Scientist: The target is an HK97 gp10 family phage protein from Sinirhodobacter populi, possibly just one domain of it. Its sequence is: MLTAVESDFYRRKSFDFLRENEEFVKLELTQAAQKLAEEAQLLIRVKDKRKKRKPPCVLVTRTSGSGWGPQVVWIRYSTKTFKFSNGDQKRLTQVIPRGQSLRYPNAIFKGYEPELRLELQKIEERAAAIRRDIRFWSEVFRTAKKADEQGIAR

The starting design is an 85-residue minibinder: SEEEVLKRLEKAKKRLEKLEKRLEKLEKKAEKEEEKSRTYRRVRNVAIALAALAEFIDKEFSPDEAAKVLKLIEKLIKIIEKYLD

The predicted pose of the binder on its target:
Amino acid sequence: MLTAVESDFYRRKSFDFLRENEEFVKLELTQAAQKLAEEAQLLIRVKDKRKKRKPPCVLVTRTSGSGWGPQVVWIRYSTKTFKFSNGDQKRLTQVIPRGQSLRYPNAIFKGYEPELRLELQKIEERAAAIRRDIRFWSEVFRTAKKADEQGIAR
Amino acid sequence: SEEEVLKRLEKAKKRLEKLEKRLEKLEKKAEKEEEKSRTYRRVRNVAIALAALAEFIDKEFSPDEAAKVLKLIEKLIKIIEKYLD
């Protein structure tokens, strides 16, 4: 027969395992997202023969203020610039909306030459896989956190 | 009822055993893809932790607390199953 102290110890151990890996998983997903974004940006720089001032869209990794882990999004640049009080001129960026889908539609790449468009679609397939992992781990750790707050893990 | 909690718990244990075996196969199948293989291993570790917790609540928890933990286990099982579909 286990004592109350022994029972509490084993209960905590089960949930501690889940929590101990959270920052590790978050870091790994962030690094994978950053590496993919860099790969996509290099691909565009090397193969976009149209040589416009800004590409139609680029892949970036962002930190959400309220979200778990990185956001992996395509952005486009505004055709307008704004002059800041320090004299700098910068082009506004816009996140291309995705809704609840894990994958952007292929249409976001239509401004690119057909051959490059296909390669960027493959990049986007890999981005969708990362987004799936982020969604999954976000749900796992949020669920574990609720258990801890309710005293189940303690 | 306590009897119903025990039935749900046994079902959860069987679902977790199936997930562990499925994830082990996926991990091995993805052996040459290091990132993918590591992801399956981590998901499998979640399933293993849940199975250990299920064994504990069978033996050590009050009926009320057991029901709460079982609900958590069932939710996490669904999350893993959805991920793998």
């Amino acid at each position: 027969m286990l004592t109350a102290v022994e029972s509490d110890f084993y209960r905590r151990k089960s949930f501690d395992f889940l929590r101990e890996n959270e920052e590790f998983v978050k870091l790994e997903l962030t690094q994978a997202a950053q590496k993919l974004a860099e790969e996509a940006q290099l691909l565009i720089r090397v193969k976009d023969k149209r040589k416009k001032r800004k590409p139609p869209c680029v892949l970036v990794t962002r930190t959400s203020g309220s979200g778990w882990g990185p956001q992996v999004v395509w952005i486009r640049y505004s055709t307008k610039t704004f002059k800041f009080s320090n004299g700098d001129q910068k082009r506004l960026t816009q996140v291309i909306p995705r809704g609840q889908s894990l994958r952007y539609p292929n249409a976001i790449f239509k401004g690119y030459e057909p051959e490059l468009r296909l390669e960027l679609q493959k990049i986007e397939e890999r981005a969708a896989a990362i987004r799936r992992d982020i969604r999954f781990w976000s749900e796992v750790f949020r669920t574990a956190k609720k258990a801890d707050e309710q005293g189940i893990a303690r | 009822s306590e009897e119903e909690v025990l039935k749900r718990l046994e079902k959860a244990k069987k679902r977790l055993e199936k997930l562990e075996k499925r994830l082990e196969k996926l991990e091995k199948k993805a052996e040459k893809e290091e990132e993918k293989s590591r992801t399956y291993r981590r998901v499998r570790n979640v399933a293993i932790a849940l199975a250990a917790l299920a064994e504990f609540i069978d033996k050590e928890f009050s009926p009320d607390e057991a029901a709460k933990v079982l609900k958590l286990i069932e939710k996490l099982i669904k999350i893993i199953e959805k991920y793998l579909d």

What is the site like?

Colleague: It is mostly helical, with hydrophobic target residues such as Phe15, Phe136 and Val140 among charged ones such as Arg11, Glu28 and Asp133. Nothing here comes from an experiment; structures and binding outcomes alike are computed.

Scientist: Each mutant is compared with the reference, the best design so far. Does Leu76→Phe, in the binder's third helix, favour or disfavour binding?

Colleague: The starting design has no reliable placement on the target, so its contacts are unknown. The prediction is that the substitution does neither. The mutant's placement is uncertain too, and leucine stays.

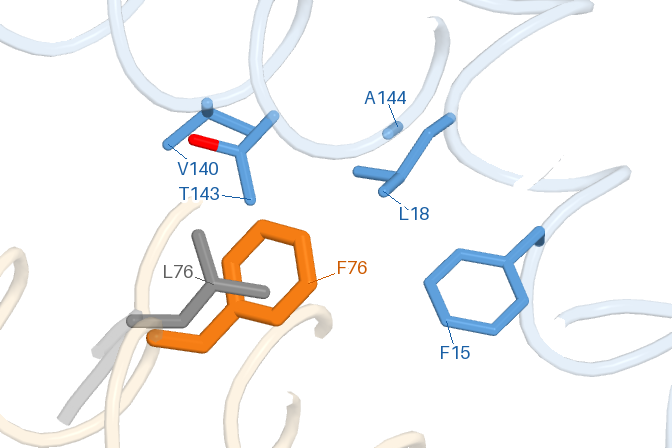
Leu76→Phe, with the old side chain gray, the new one orange, and target residues including Phe15, Val140 and Thr143 blue. These views use one predicted model apiece and draw its polar contacts as dashes; the text counts only contacts that most of the models share.

Scientist: Is Ile79→Phe, a turn further along, deleterious to binding?

Colleague: Yes, it is predicted to be deleterious. Neither residue has dependable contacts to explain why.

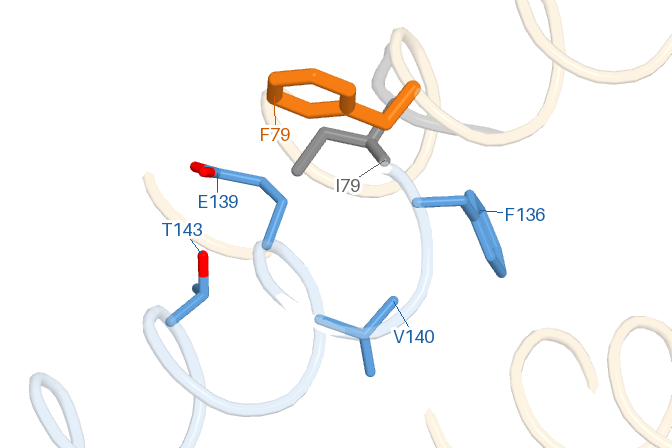
Ile79→Phe with target Phe136, Glu139, Val140 and Thr143.

Scientist: Does Leu76→Lys help or hurt?

Colleague: It is expected to hurt. Putting a charge in place of a hydrophobic side chain may be costly, though no trustworthy pose supports that guess.

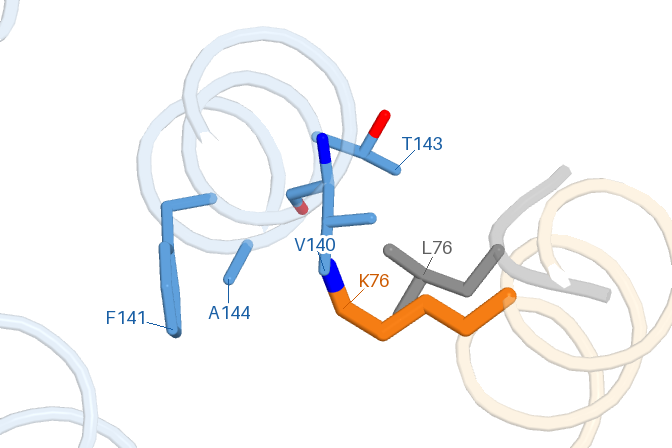
Leu76→Lys with target Val140, Phe141, Thr143 and Ala144.

Scientist: Is the Ile79→Tyr mutant a stronger binder than the reference, or a weaker one?

Colleague: A weaker one, as modelled. Its contacts are unresolved, but both aromatic replacements lose, which suggests a ring suits this position poorly.

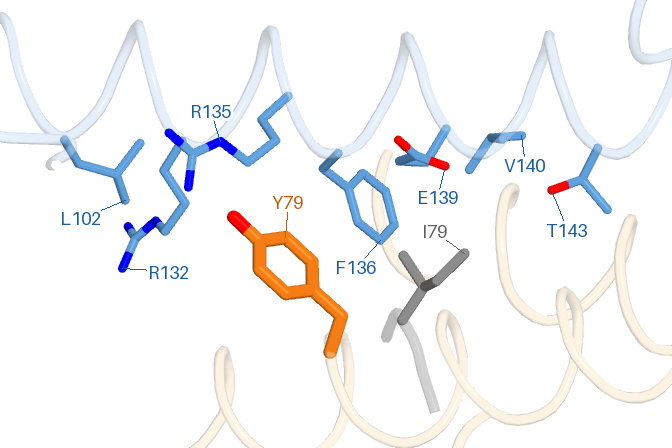
Ile79→Tyr with target residues including Arg132, Phe136 and Glu139.

Scientist: With Leu72→Ser, also in the third helix, would binding suffer?

Colleague: No, predicted binding would roughly hold steady. There is still no settled pose to interpret, and leucine stays.

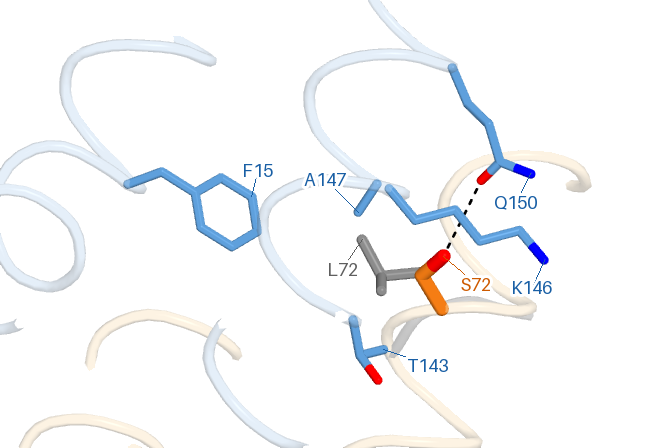
Leu72→Ser with target residues including Phe15, Thr143 and Ala147.

Scientist: Is Lys75→Phe, in the same helix, a neutral change?

Colleague: No, it is computed to be detrimental. With neither design reliably placed, the cause is unclear.

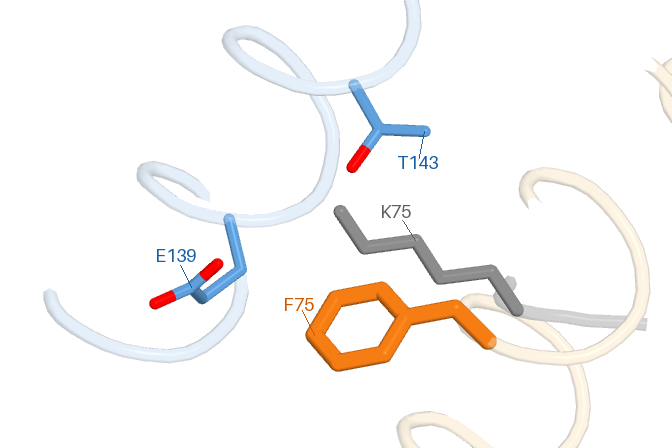
Lys75→Phe with target Glu139 and Thr143.

Scientist: Does Glu65→Asp, early in that helix, favour or disfavour binding?

Colleague: Glutamate's partners are unknown. The substitution greatly favours predicted binding, and this mutant becomes the reference. The binder now takes a definite pose, yet its Asp65 makes no consistent contact with the target. The charge is unchanged and the side chain just one methylene shorter; its contacts don't explain the gain.

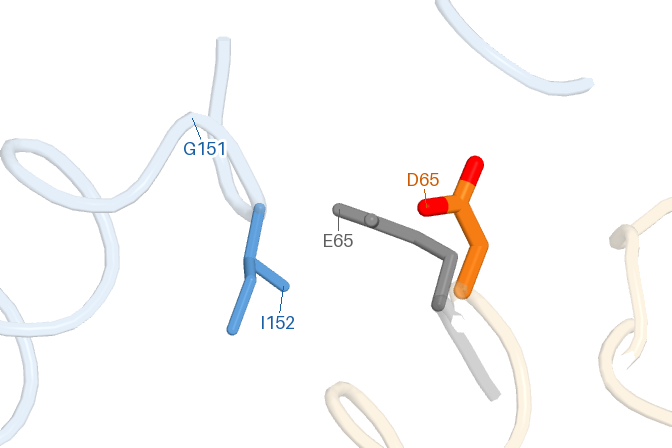
Glu65→Asp with target Gly151 and Ile152.

Scientist: With Asp65 carried forward, is Leu76→Phe deleterious?

Colleague: Leucine now rests against target Val140 and Thr143. Yes, replacing it is deleterious in the prediction. The ring keeps those partners and adds target Phe15 and Ala144, but binder Val43, Asn45 and Val46 lose target Trp137, Phe17 and Leu18, respectively. The extra bulk may lever the binder's second helix away.

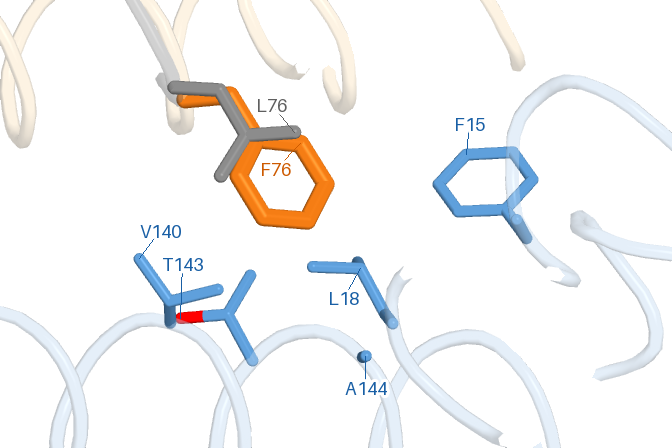
Leu76→Phe with target Phe15, Leu18, Val140, Thr143 and Ala144.

Scientist: Does Ala49→Phe, in that second helix, help or hurt?

Colleague: Alanine just grazes target Ser14. The substitution hurts modelled binding, and the pose becomes uncertain, perhaps because there is too little room for a ring.

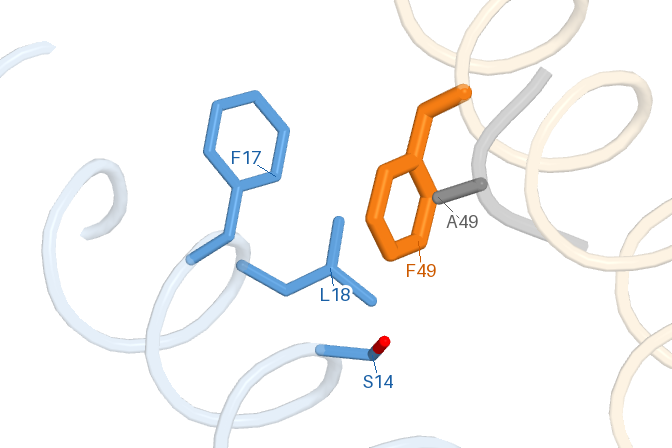
Ala49→Phe with target Ser14, Phe17 and Leu18.

Scientist: Does Lys68→Thr, in the third helix, make a stronger binder or a weaker one?

Colleague: Lysine lies against target Ile152. The mutant is predicted to be weaker. Threonine only brushes target Arg154. Binder Val69 gains target Arg11 while binder Leu53 loses it, and binder Glu60 loses its packing with target Met1 and its hydrogen bond to the backbone of target Leu2. A short, branched side chain may support the helix less well and shift the fit.

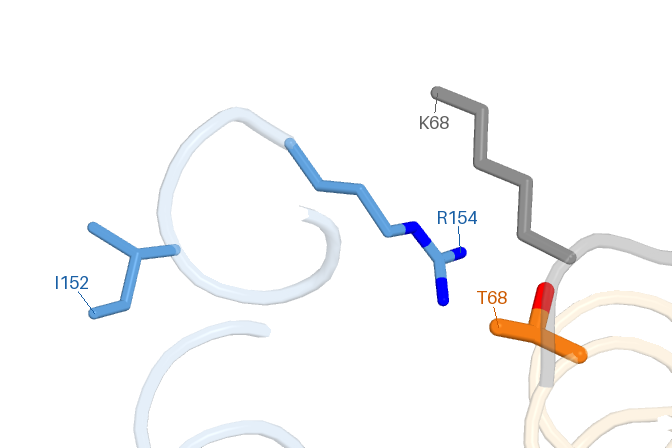
Lys68→Thr with target Ile152 and Arg154.

Scientist: If Lys75→Trp were made, would binding suffer?

Colleague: Lysine touches target Thr143 and sits near another positive charge, target Lys146. Yes, predicted binding would suffer badly, with no clear pose remaining. Removing the repulsion sounds attractive, but both aromatics tried here lose, so a flexible, polar side chain may matter more.

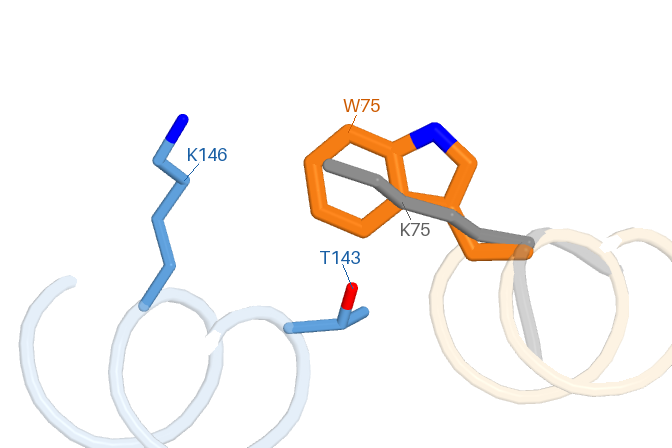
Lys75→Trp with target Thr143 and Lys146.

Scientist: Is Leu76→Tyr neutral as far as binding goes?

Colleague: Leucine's partners are still target Val140 and Thr143. No, the change is expected to be detrimental. Tyrosine keeps both, reaches target Leu18, and hydrogen-bonds to the backbone of target Val140 and Ala144. Binder Ala49 gains target Phe17, while target Arg11 gains packing from binder Val69 and a salt bridge from binder Asp65. However, binder Val43 loses target Trp137, and binder Leu53 loses target Arg11. The new contacts apparently cannot repay the disturbed packing.

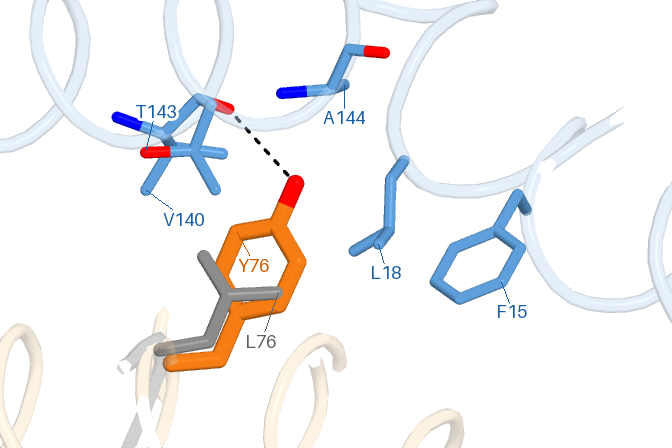
Leu76→Tyr with target residues including Leu18, Val140 and Ala144.

Scientist: Does Leu76→Trp, replacing that same leucine against target Val140 and Thr143, favour or disfavour binding?

Colleague: It strongly disfavours computed binding, and the binder can no longer be placed reliably. The double ring is probably too large for the space.

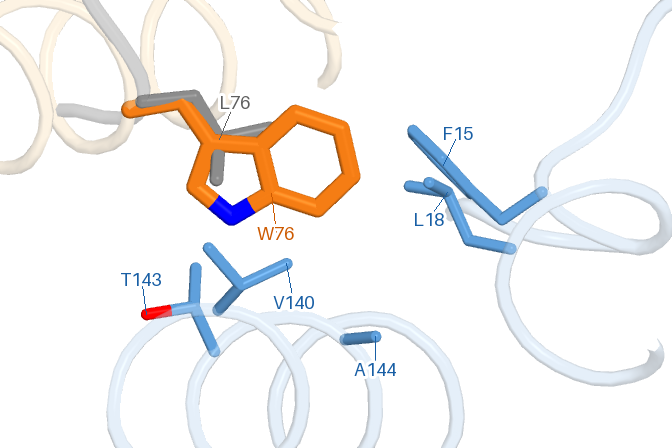
Leu76→Trp with target residues including Phe15, Val140 and Thr143.

Scientist: Is Lys36→Arg, in the second helix, deleterious?

Colleague: Lysine has no regular partner on the target. No, the substitution is predicted to be advantageous, and it joins Asp65 in the reference. Arginine forms a salt bridge with target Asp133, although it also approaches the positive target Arg132. Its longer reach and broad charged group probably make the bridge possible.

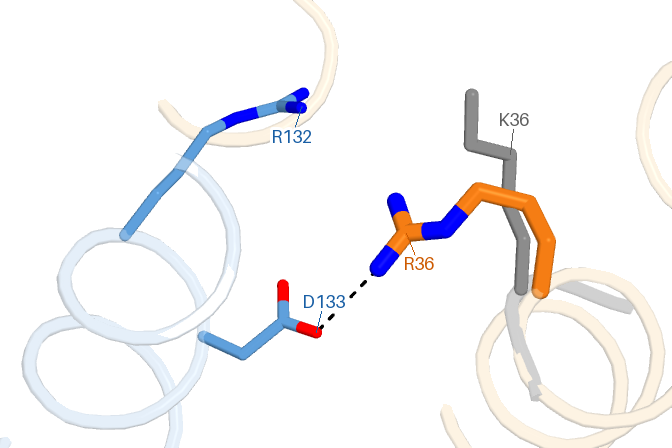
Lys36→Arg with target Arg132 and Asp133.

Scientist: Does Ser62→Pro, in the loop between the second and third helices, help or hurt?

Colleague: Serine makes no lasting contact with the target. The substitution helps greatly in the prediction and is carried forward. Proline packs against target Met1, binder Ala49 gains target Phe17, and binder Leu50 gains target Phe15 and Phe17. Proline restricts the backbone, so it may hold the loop in a shape that seats the second helix better.

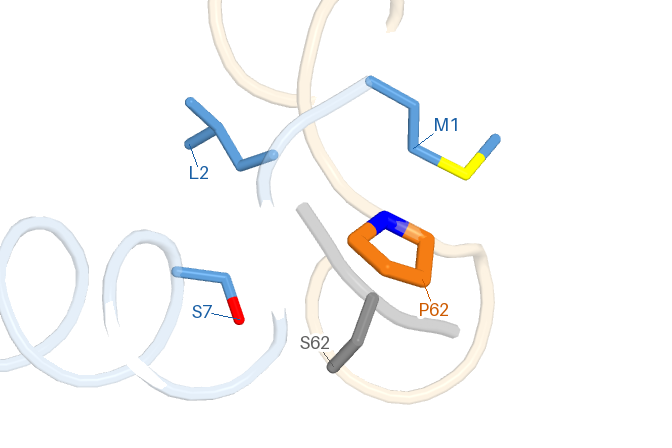
Ser62→Pro, with the old binder laid onto the new pose, beside target Met1, Leu2 and Ser7.

Scientist: Against this reference, is the Leu76→Phe mutant a stronger binder or a weaker one?

Colleague: Leucine now meets target Phe15 as well as Val140 and Thr143. The mutant is modelled as far weaker. Phenylalanine adds target Leu18 and Ala144, and binder Ile79 gains target Thr143, while binder Lys68 loses target Arg11. Those changes hardly explain so large a drop, though the ring may strain an already close fit.

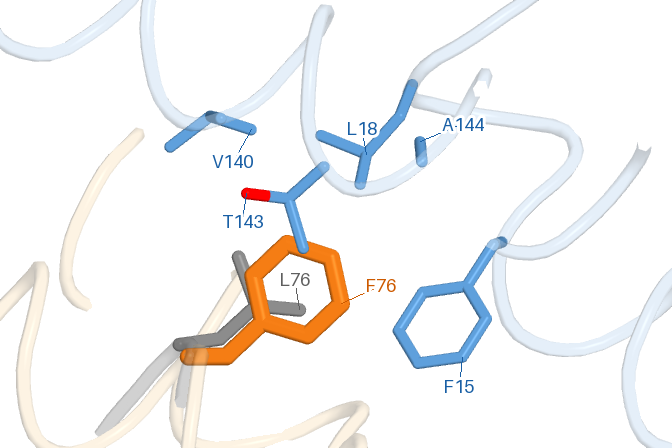
Leu76→Phe with target Phe15, Leu18, Val140, Thr143 and Ala144.

Scientist: Which design comes out best overall?

Colleague: The one carrying Lys36→Arg, Ser62→Pro and Glu65→Asp, which is predicted to bind far better than the start and has a confidently modelled interface. Its sequence is: SEEEVLKRLEKAKKRLEKLEKRLEKLEKKAEKEEERSRTYRRVRNVAIALAALAEFIDKEFPPDDAAKVLKLIEKLIKIIEKYLD

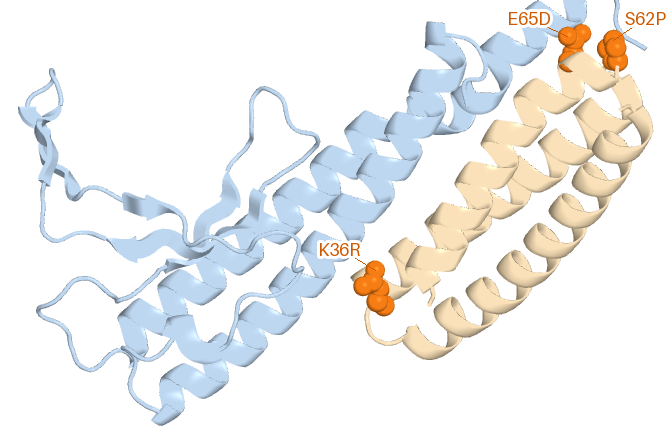
The whole final complex, with the target pale blue, the binder pale orange, and side chains that differ from the start as orange spheres.

Scientist: What does this target want from a binder?

Colleague: The predictions favour a hydrophobic face of small and medium aliphatic side chains. From the binder's second helix, Val43, Val46, Ala49, Leu50 and Leu53 together cover target Phe15, Phe17, Leu18, Phe136 and Trp137. From its third, Val69, Leu72, Ile73 and Leu76 converge on target Phe15, while binder Ile79 and Ile80 meet target Phe136. Aromatics lie toward the ends, with binder Phe56 and Phe61 on target Tyr10, and binder Tyr83 on target Arg132 and Phe136.

Around that face, binder Arg38 and Arg42 form salt bridges with target Glu28, and binder Glu60 pairs backbone to backbone with target Leu2. The predictions also favour a rigid Pro62 in the binder's loop, its short, acidic Asp65, which hydrogen-bonds to target Ser7 in the final design, and its Arg36, although the bridge to target Asp133 does not persist there.

They favour avoiding aromatic rings at binder positions 49, 75, 76 and 79, lysine at 76 and threonine at 68, though the results at 79 and for lysine at 76 come from designs without a clear pose. Position 76 is the best-supported case: once the binder is seated, leucine is preferred even over rings that touch more of the target.